# Fitting a minibinder to an oxidoreductase surface

A surface that mixes exposed backbone, aromatic rings and charges poses a chemical problem. A binder must cover the nonpolar patches while replacing the hydrogen bonds that polar groups lose when water leaves. Our example is an NAD(P)H-dependent oxidoreductase from a Candidatus Saccharibacteria bacterium, possibly just one domain of it.

Target sequence: MNLLIVTTSVRKGRSGEKVTNWFVDQVEKDGRFTPDVVDLKELNLSYELPEKLAGSVQNSEYDNEEDVKWAKHVNKADAVVFVMPEYNHGYPASIKNAVDHLYHEWNGKPVSFVGYGSAGAPYAIGSFADVAYWTKMDIVNAHVGISEIWAAFDEDGKLRHQDYHAYEAKTMLDSLTHKVEAKKN

Starting binder: MKKVRKDLELTEEIRNSPEKLHEYVQEVATALLESDDKYSIYYLNDGVFLEDDDKARSAYILVDLVEKQ

Predicted starting complex, target first:
Amino acid sequence: MNLLIVTTSVRKGRSGEKVTNWFVDQVEKDGRFTPDVVDLKELNLSYELPEKLAGSVQNSEYDNEEDVKWAKHVNKADAVVFVMPEYNHGYPASIKNAVDHLYHEWNGKPVSFVGYGSAGAPYAIGSFADVAYWTKMDIVNAHVGISEIWAAFDEDGKLRHQDYHAYEAKTMLDSLTHKVEAKKN
Amino acid sequence: MKKVRKDLELTEEIRNSPEKLHEYVQEVATALLESDDKYSIYYLNDGVFLEDDDKARSAYILVDLVEKQ
Repeated sequence: MNLLIVTTSVRKGRSGEKVTNWFVDQVEKDGRFTPDVVDLKELNLSYELPEKLAGSVQNSEYDNEEDVKWAKHVNKADAVVFVMPEYNHGYPASIKNAVDHLYHEWNGKPVSFVGYGSAGAPYAIGSFADVAYWTKMDIVNAHVGISEIWAAFDEDGKLRHQDYHAYEAKTMLDSLTHKVEAKKN
Repeated sequence: MKKVRKDLELTEEIRNSPEKLHEYVQEVATALLESDDKYSIYYLNDGVFLEDDDKARSAYILVDLVEKQ
């Protein structure tokens, strides 16, 4: 199964890279998913959306190369995990922009989150739930929440509370696997 | 969506087990529906703070409720 892992932070000196690398390691150890890691900072999608609404685009036949490339990642994915900080009780602008470039590609897509911040980004994920509801993402309730992010990695770069967060990651991957297998039937 | 936050009271048994904590989160969320049966849970979220020994120090839930159709 293919898992699209989206790093959504674009802030300089960001923790999101460390969090993503940790989560990729959990996915690889689990072995059920092949990770496809997309960094929204590197993808660098335009904030100026095309004149043609994404909802009117059929079969991912977008007019520009950046949307064709982005749609390929999402269409290839059996499930998506957003690695998400919490900025001002919300999600970063990068994830909203990335979602807004597409529409039909989200419908029925199994989705979860690796939230990080003060309390593991629960308000950011909650604010995103309205977006996911409208685009018909299939959100699983199991997620990873990394609290107190400023102290979450030790001097060797290892995630503290590893056993707790590994439990969360496994539970999430179990739930995503269930969703993906149910869609094949 | 209707959004509800509830701070959790954690017993020692719950603090020591991620599995029991997540079960307790589900129980508290379900109890919110007992007072208003026109809603269902769309998304169940939490904030969890850990001690150095991985015990849960404190936690709360955030629940997104949608009207049943």

All structures here are predicted, and every outcome rests on scoring those models, with nothing measured.

Residues numbered up to 69 belong to the binder, and those above 100 to the target. The binder's strand 2 runs along target residues N141 to S147, its helix 2 meets Y164 and Y167, and strands 1 and 3 lie by the target helix carrying Y123. Each variant is built from, and compared with, the best design so far, called the working design.

## Helix 2 and strands 1 and 2

H22Y replaces a helix 2 histidine resting on the target's Y167. The score is essentially unchanged, and the swap is set aside. Tyrosine lies against A142 and T171 instead, apparently trading one contact patch for a comparable one.

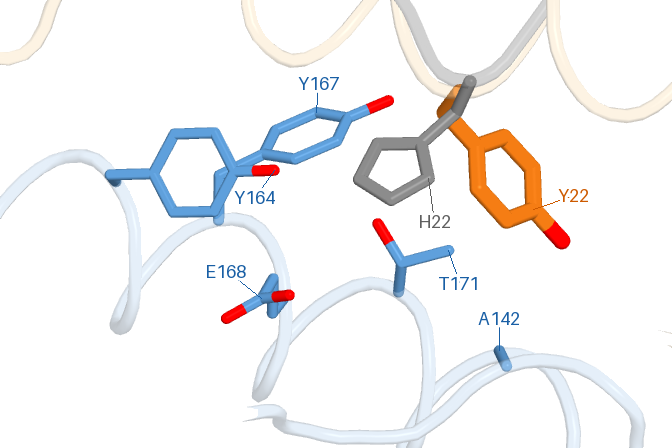
H22Y near A142, Y167 and T171, with the old side chain gray, the new one orange and target residues blue. Dashes in these pictures mark polar contacts in a single prediction; some don't hold up in repeat predictions, and the text doesn't count them.

L44V alters a strand 2 residue whose backbone hydrogen-bonds to N141. The modelled interface improves, and this becomes the working design. Valine keeps the same bond, so the contacts do not explain the gain. Its β-branched side chain favors strand geometry and may steady this segment.

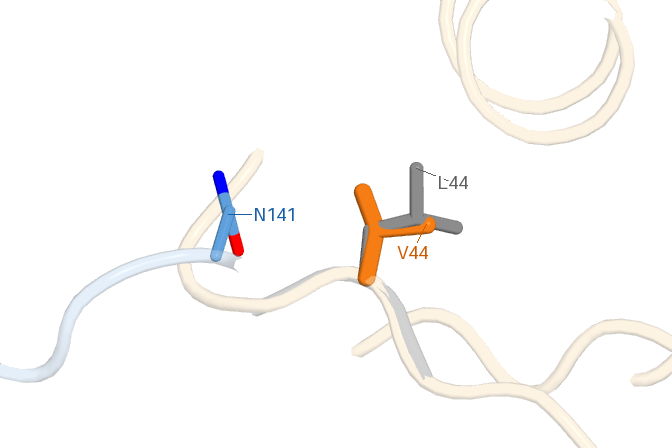
L44V beside the target's N141.

R5K changes the strand 1 arginine that hydrogen-bonds to Y123. The variant scores level with the working design and is not kept. Lysine only grazes Y123, suggesting that the bond contributes little.

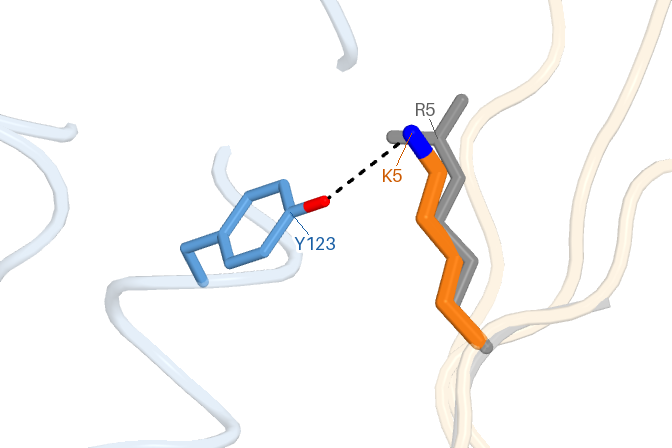
R5K beside the target's Y123.

D46R reverses the charge of a strand 2 residue hydrogen-bonded to H143. The score hardly moves, so aspartate stays. Arginine bonds to the backbone of H143 and forms a salt bridge with E168, yet exposed ion pairs often barely repay the cost of shedding water.

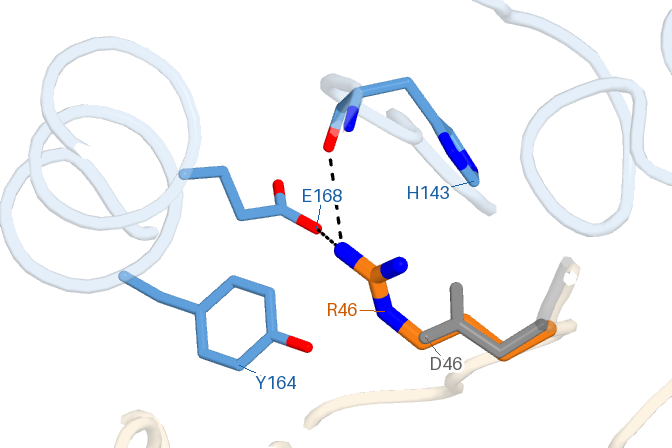
D46R with the target's H143, Y164 and E168.

## From the E148 loop to the aromatic patch

E51M+R57Q changes a loop glutamate that brushes H161 and a strand 3 arginine paired with E148. This variant is inferior by the score and is dropped. M51 remains marginal, while Q57 finds no stable partner. Losing the salt bridge is a plausible cause, though neither swap is tested alone.

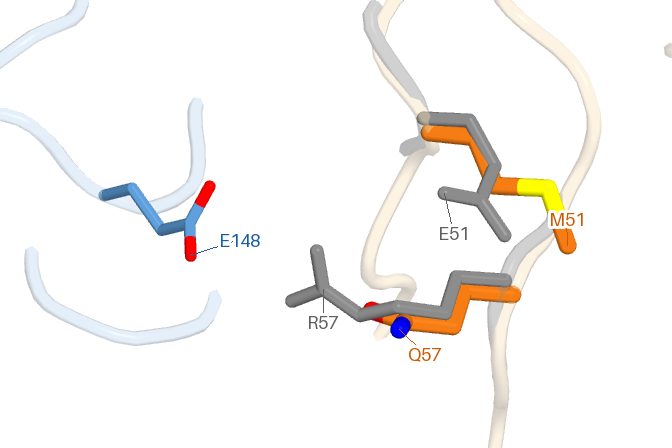
E51M+R57Q, shown with the target's E148.

P18F+Y43Q replaces a proline lying against Y164 and Y167, along with a tyrosine that contacts I125, I139 and N141 and hydrogen-bonds to H143. The modelled interface deteriorates sharply, and the pair is discarded. No reliable binding arrangement is predicted. Phenylalanine might crowd the target's rings, or glutamine might cover the isoleucines poorly, but the effects cannot be separated.

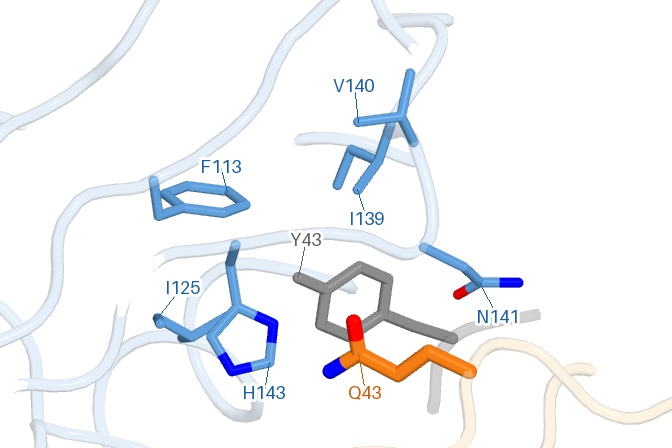
Y43Q near I125, I139, N141 and H143, with the variant laid onto the earlier design's pose.

L21Q puts an amide in place of a helix 2 leucine that leans on Y164. It scores below the working design, so leucine remains. Glutamine hydrogen-bonds to Y164, but the F49 contact with S147 and the Y60 contact with A119 disappear. The new bond seems a poor exchange for nonpolar packing.

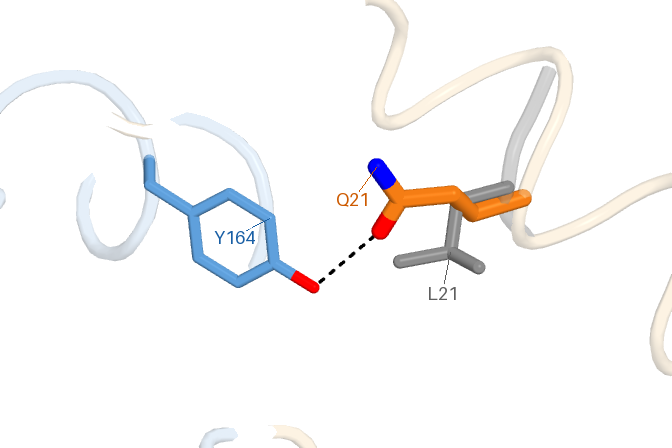
L21Q beside the target's Y164.

## Around the Y123 helix and H161

R5Q returns to the arginine bonded to Y123. The result is a tie, and the working design stands. Glutamine preserves the bond without a charge. Taken with R5K, this suggests that neither charge nor bond is critical here.

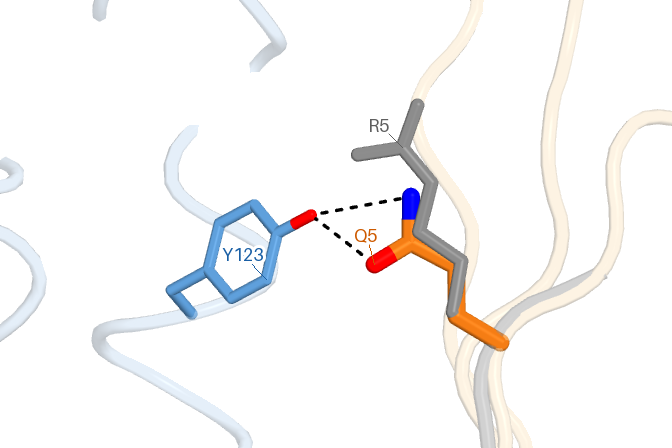
R5Q beside the target's Y123.

N45T changes a strand 2 asparagine that touches P122 and I125 and hydrogen-bonds to H143 and the P122 backbone. The variant scores about the same and is left behind. Threonine retains the P122 packing and H143 bond, while new contacts from Y42 to I139 and Y43 to V140 may offset its losses.

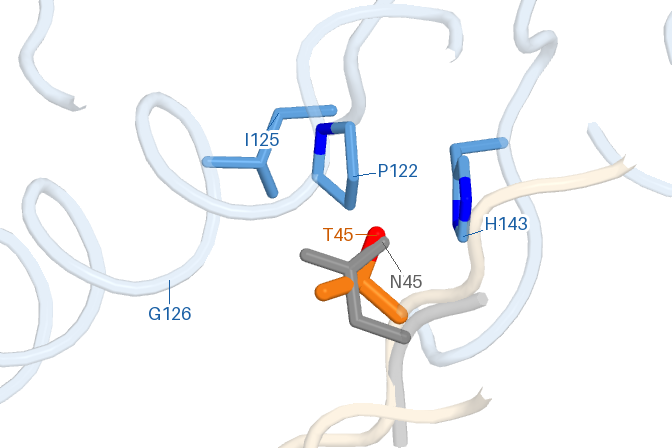
N45T with the target's P122, I125 and H143.

D54G removes a loop side chain that lies against H161 and hydrogen-bonds to it. The score shows no real difference, and the swap is not adopted. Glycine scarcely reaches H161. The starting design places D54 near the negative D163, so relief of repulsion may balance the lost bond.

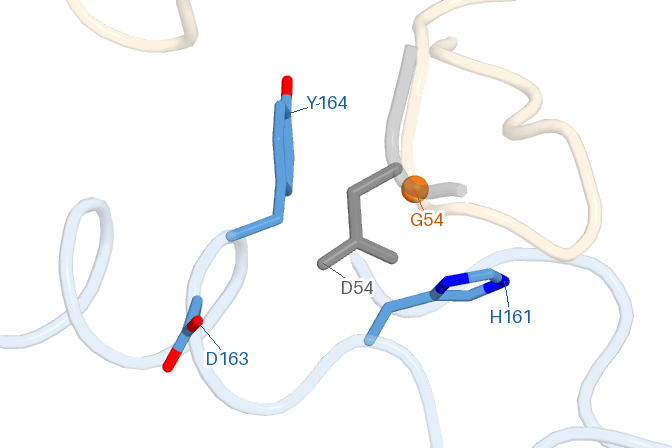
D54G near the target's H161 and D163.

M1V shortens the terminal methionine spread over A129, D130 and Y133. The modelled interface deteriorates, so methionine is retained. Valine touches only D130, probably lacking the reach to cover the nonpolar surface beside it.

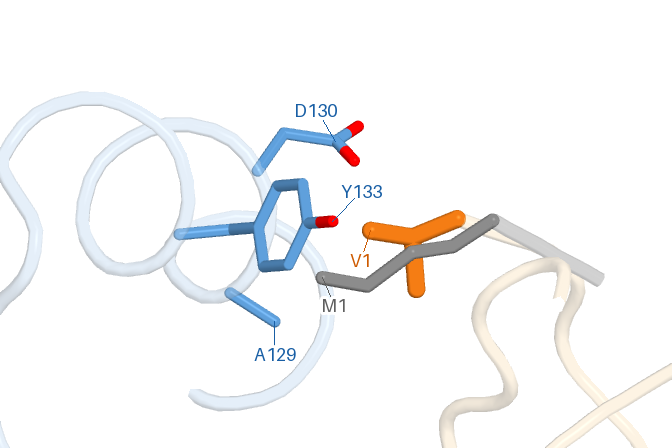
M1V with the target's A129, D130 and Y133.

## Strand 2 and its neighbors

E19Q+L50E alters a glutamate resting on Y167 and a leucine set against H161 and Y164. The pair scores far below the working design and is abandoned. The prediction yields no dependable placement of the binder. Pressing a carboxylate against those rings, near the acidic E148, is the likelier problem, although E19Q cannot be excluded.

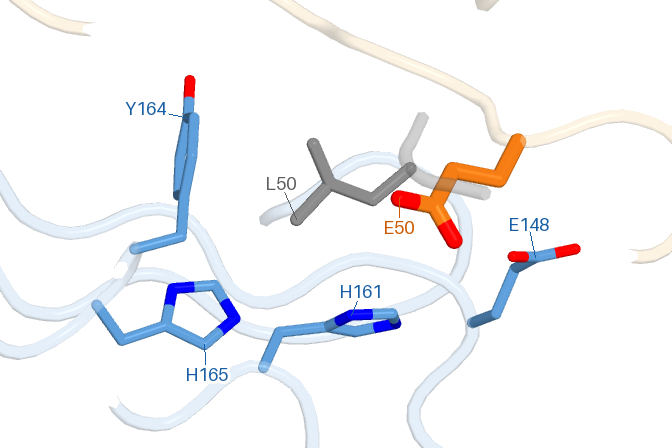
L50E near E148, H161 and Y164, with the variant laid onto the earlier design's pose.

L50I exchanges that same leucine, still against H161 and Y164, for its isomer. By the score it is inferior, and leucine stays. Isoleucine touches both rings, but Y60 loses A119. Shape seems to matter as well as hydrophobicity, since moving one branch may shift how the sheet sits.

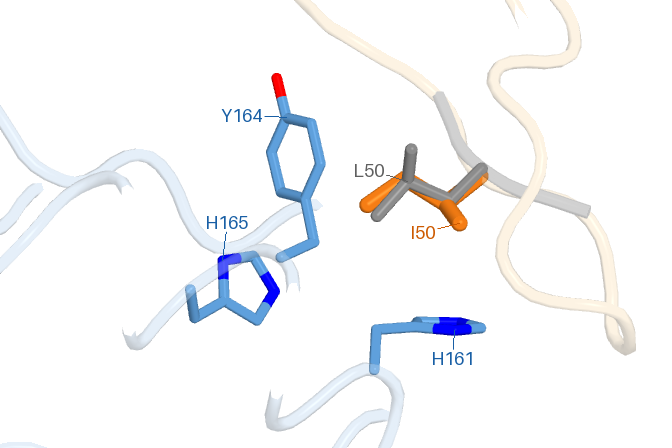
L50I with the target's H161, Y164 and H165.

Y43H puts a smaller ring in place of the tyrosine that contacts I125, I139 and N141 and bonds to H143. This variant is superior by the score and becomes the working design. Histidine packs only on I139, and N45 and D46 also lose their bonds to H143. Meanwhile K3 pairs with D130, and H22 settles against A142 and T171. The smaller ring may let the binder seat differently, though the contacts give no clear explanation.

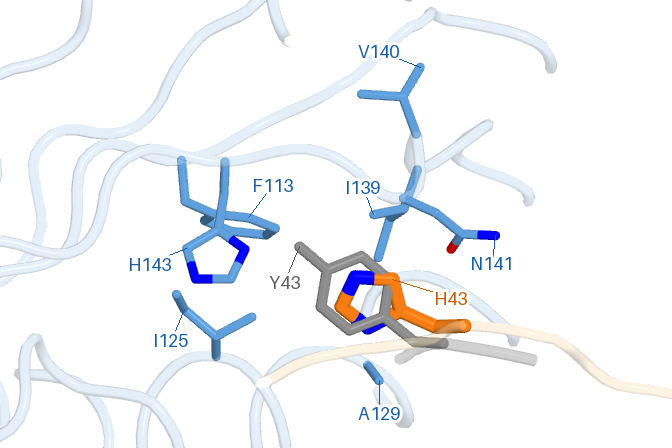
Y43H with the target's I125, I139, N141 and H143.

## Strand 3 and helix 2

L62F+D64E enlarges two strand 3 residues, a leucine on P122 and Y123 and an aspartate that skims G126 and A129. The score falls steeply, and neither swap is kept. F62 extends to G126, and E64 presses on G126 and A129. Elsewhere, H22 leaves A142, Q26 loses its bond to the N141 backbone, and the salt bridge from D52 to R160 breaks. Added bulk may be levering the binder out of position.

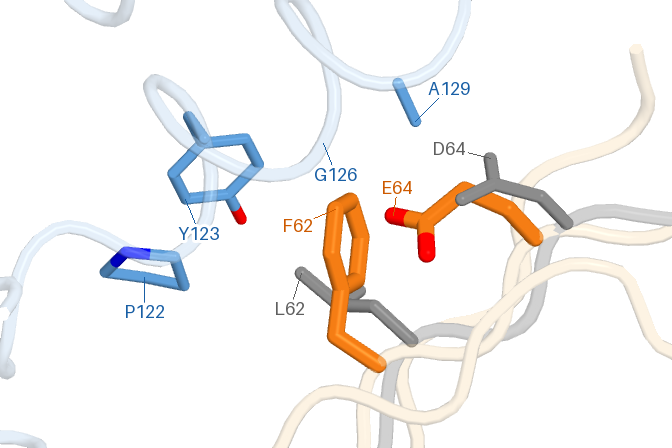
L62F+D64E with the target's P122, Y123, G126 and A129.

L21N+D64E combines the same swap of the aspartate near G126 and A129 with replacement of L21, which now only brushes Y164. The variant is markedly inferior by the score and is set aside. N21 hydrogen-bonds to Y164, E64 again meets G126 and A129, and H22 and Q26 lose the same contacts as before. The repetition casts suspicion on D64E, but L21Q shows that an amide at 21 can cost something by itself.

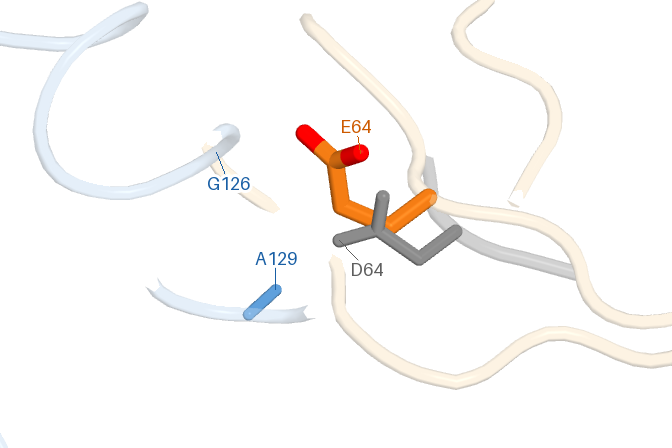
D64E beside the target's G126 and A129.

H22Y+D64N replaces the histidine now lying on A142 and T171 and neutralizes the aspartate at the edge of G126 and A129. It scores above the working design and takes its place. Y22 keeps both contacts, while N64 packs on A129 and hydrogen-bonds to the G126 backbone, which K3 releases. An amide can donate to a backbone carbonyl, whereas a carboxylate cannot. That argument and the earlier neutral H22Y result point toward D64N, but the background has changed, so the credit remains shared.

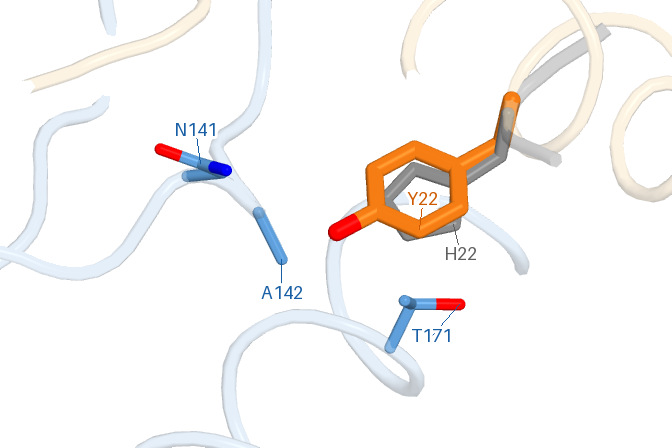
H22Y with the target's N141, A142 and T171.

## The whole interface

The best design overall carries H22Y+Y43H+L44V+D64N. It scores far above the start, and its interface is predicted with confidence.

Final binder: MKKVRKDLELTEEIRNSPEKLYEYVQEVATALLESDDKYSIYHVNDGVFLEDDDKARSAYILVNLVEKQ

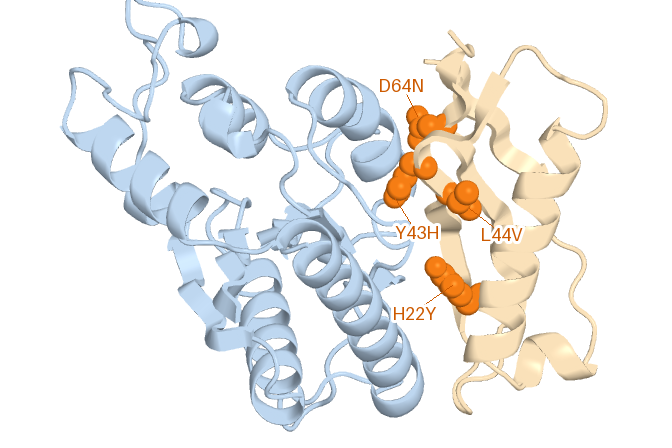
The final complex, with the target pale blue, the binder pale orange and side chains that differ from the start as orange spheres.

The predictions favor a central strand whose backbone bonds to the target's N141 and S147, with valine at binder position 44 and a compact histidine at 43 against I139. Around it they favor nonpolar cover: long methionine at 1 over A129 and Y133, leucine at 50 against H161 and Y164, and leucine at 21 near Y164. Less certainly, they support arginine at 57 opposite E148, and tyrosine at 22 together with a neutral amide at 64.

Positions 5, 45, 46 and 54 tolerate the swaps tried. The models argue against polar replacements at 21, a shorter side chain at 1 and β-branching at 50. On the evidence of paired swaps only, they also discourage glutamate at 50 or 64, phenylalanine at 18 or 62, and glutamine at 43.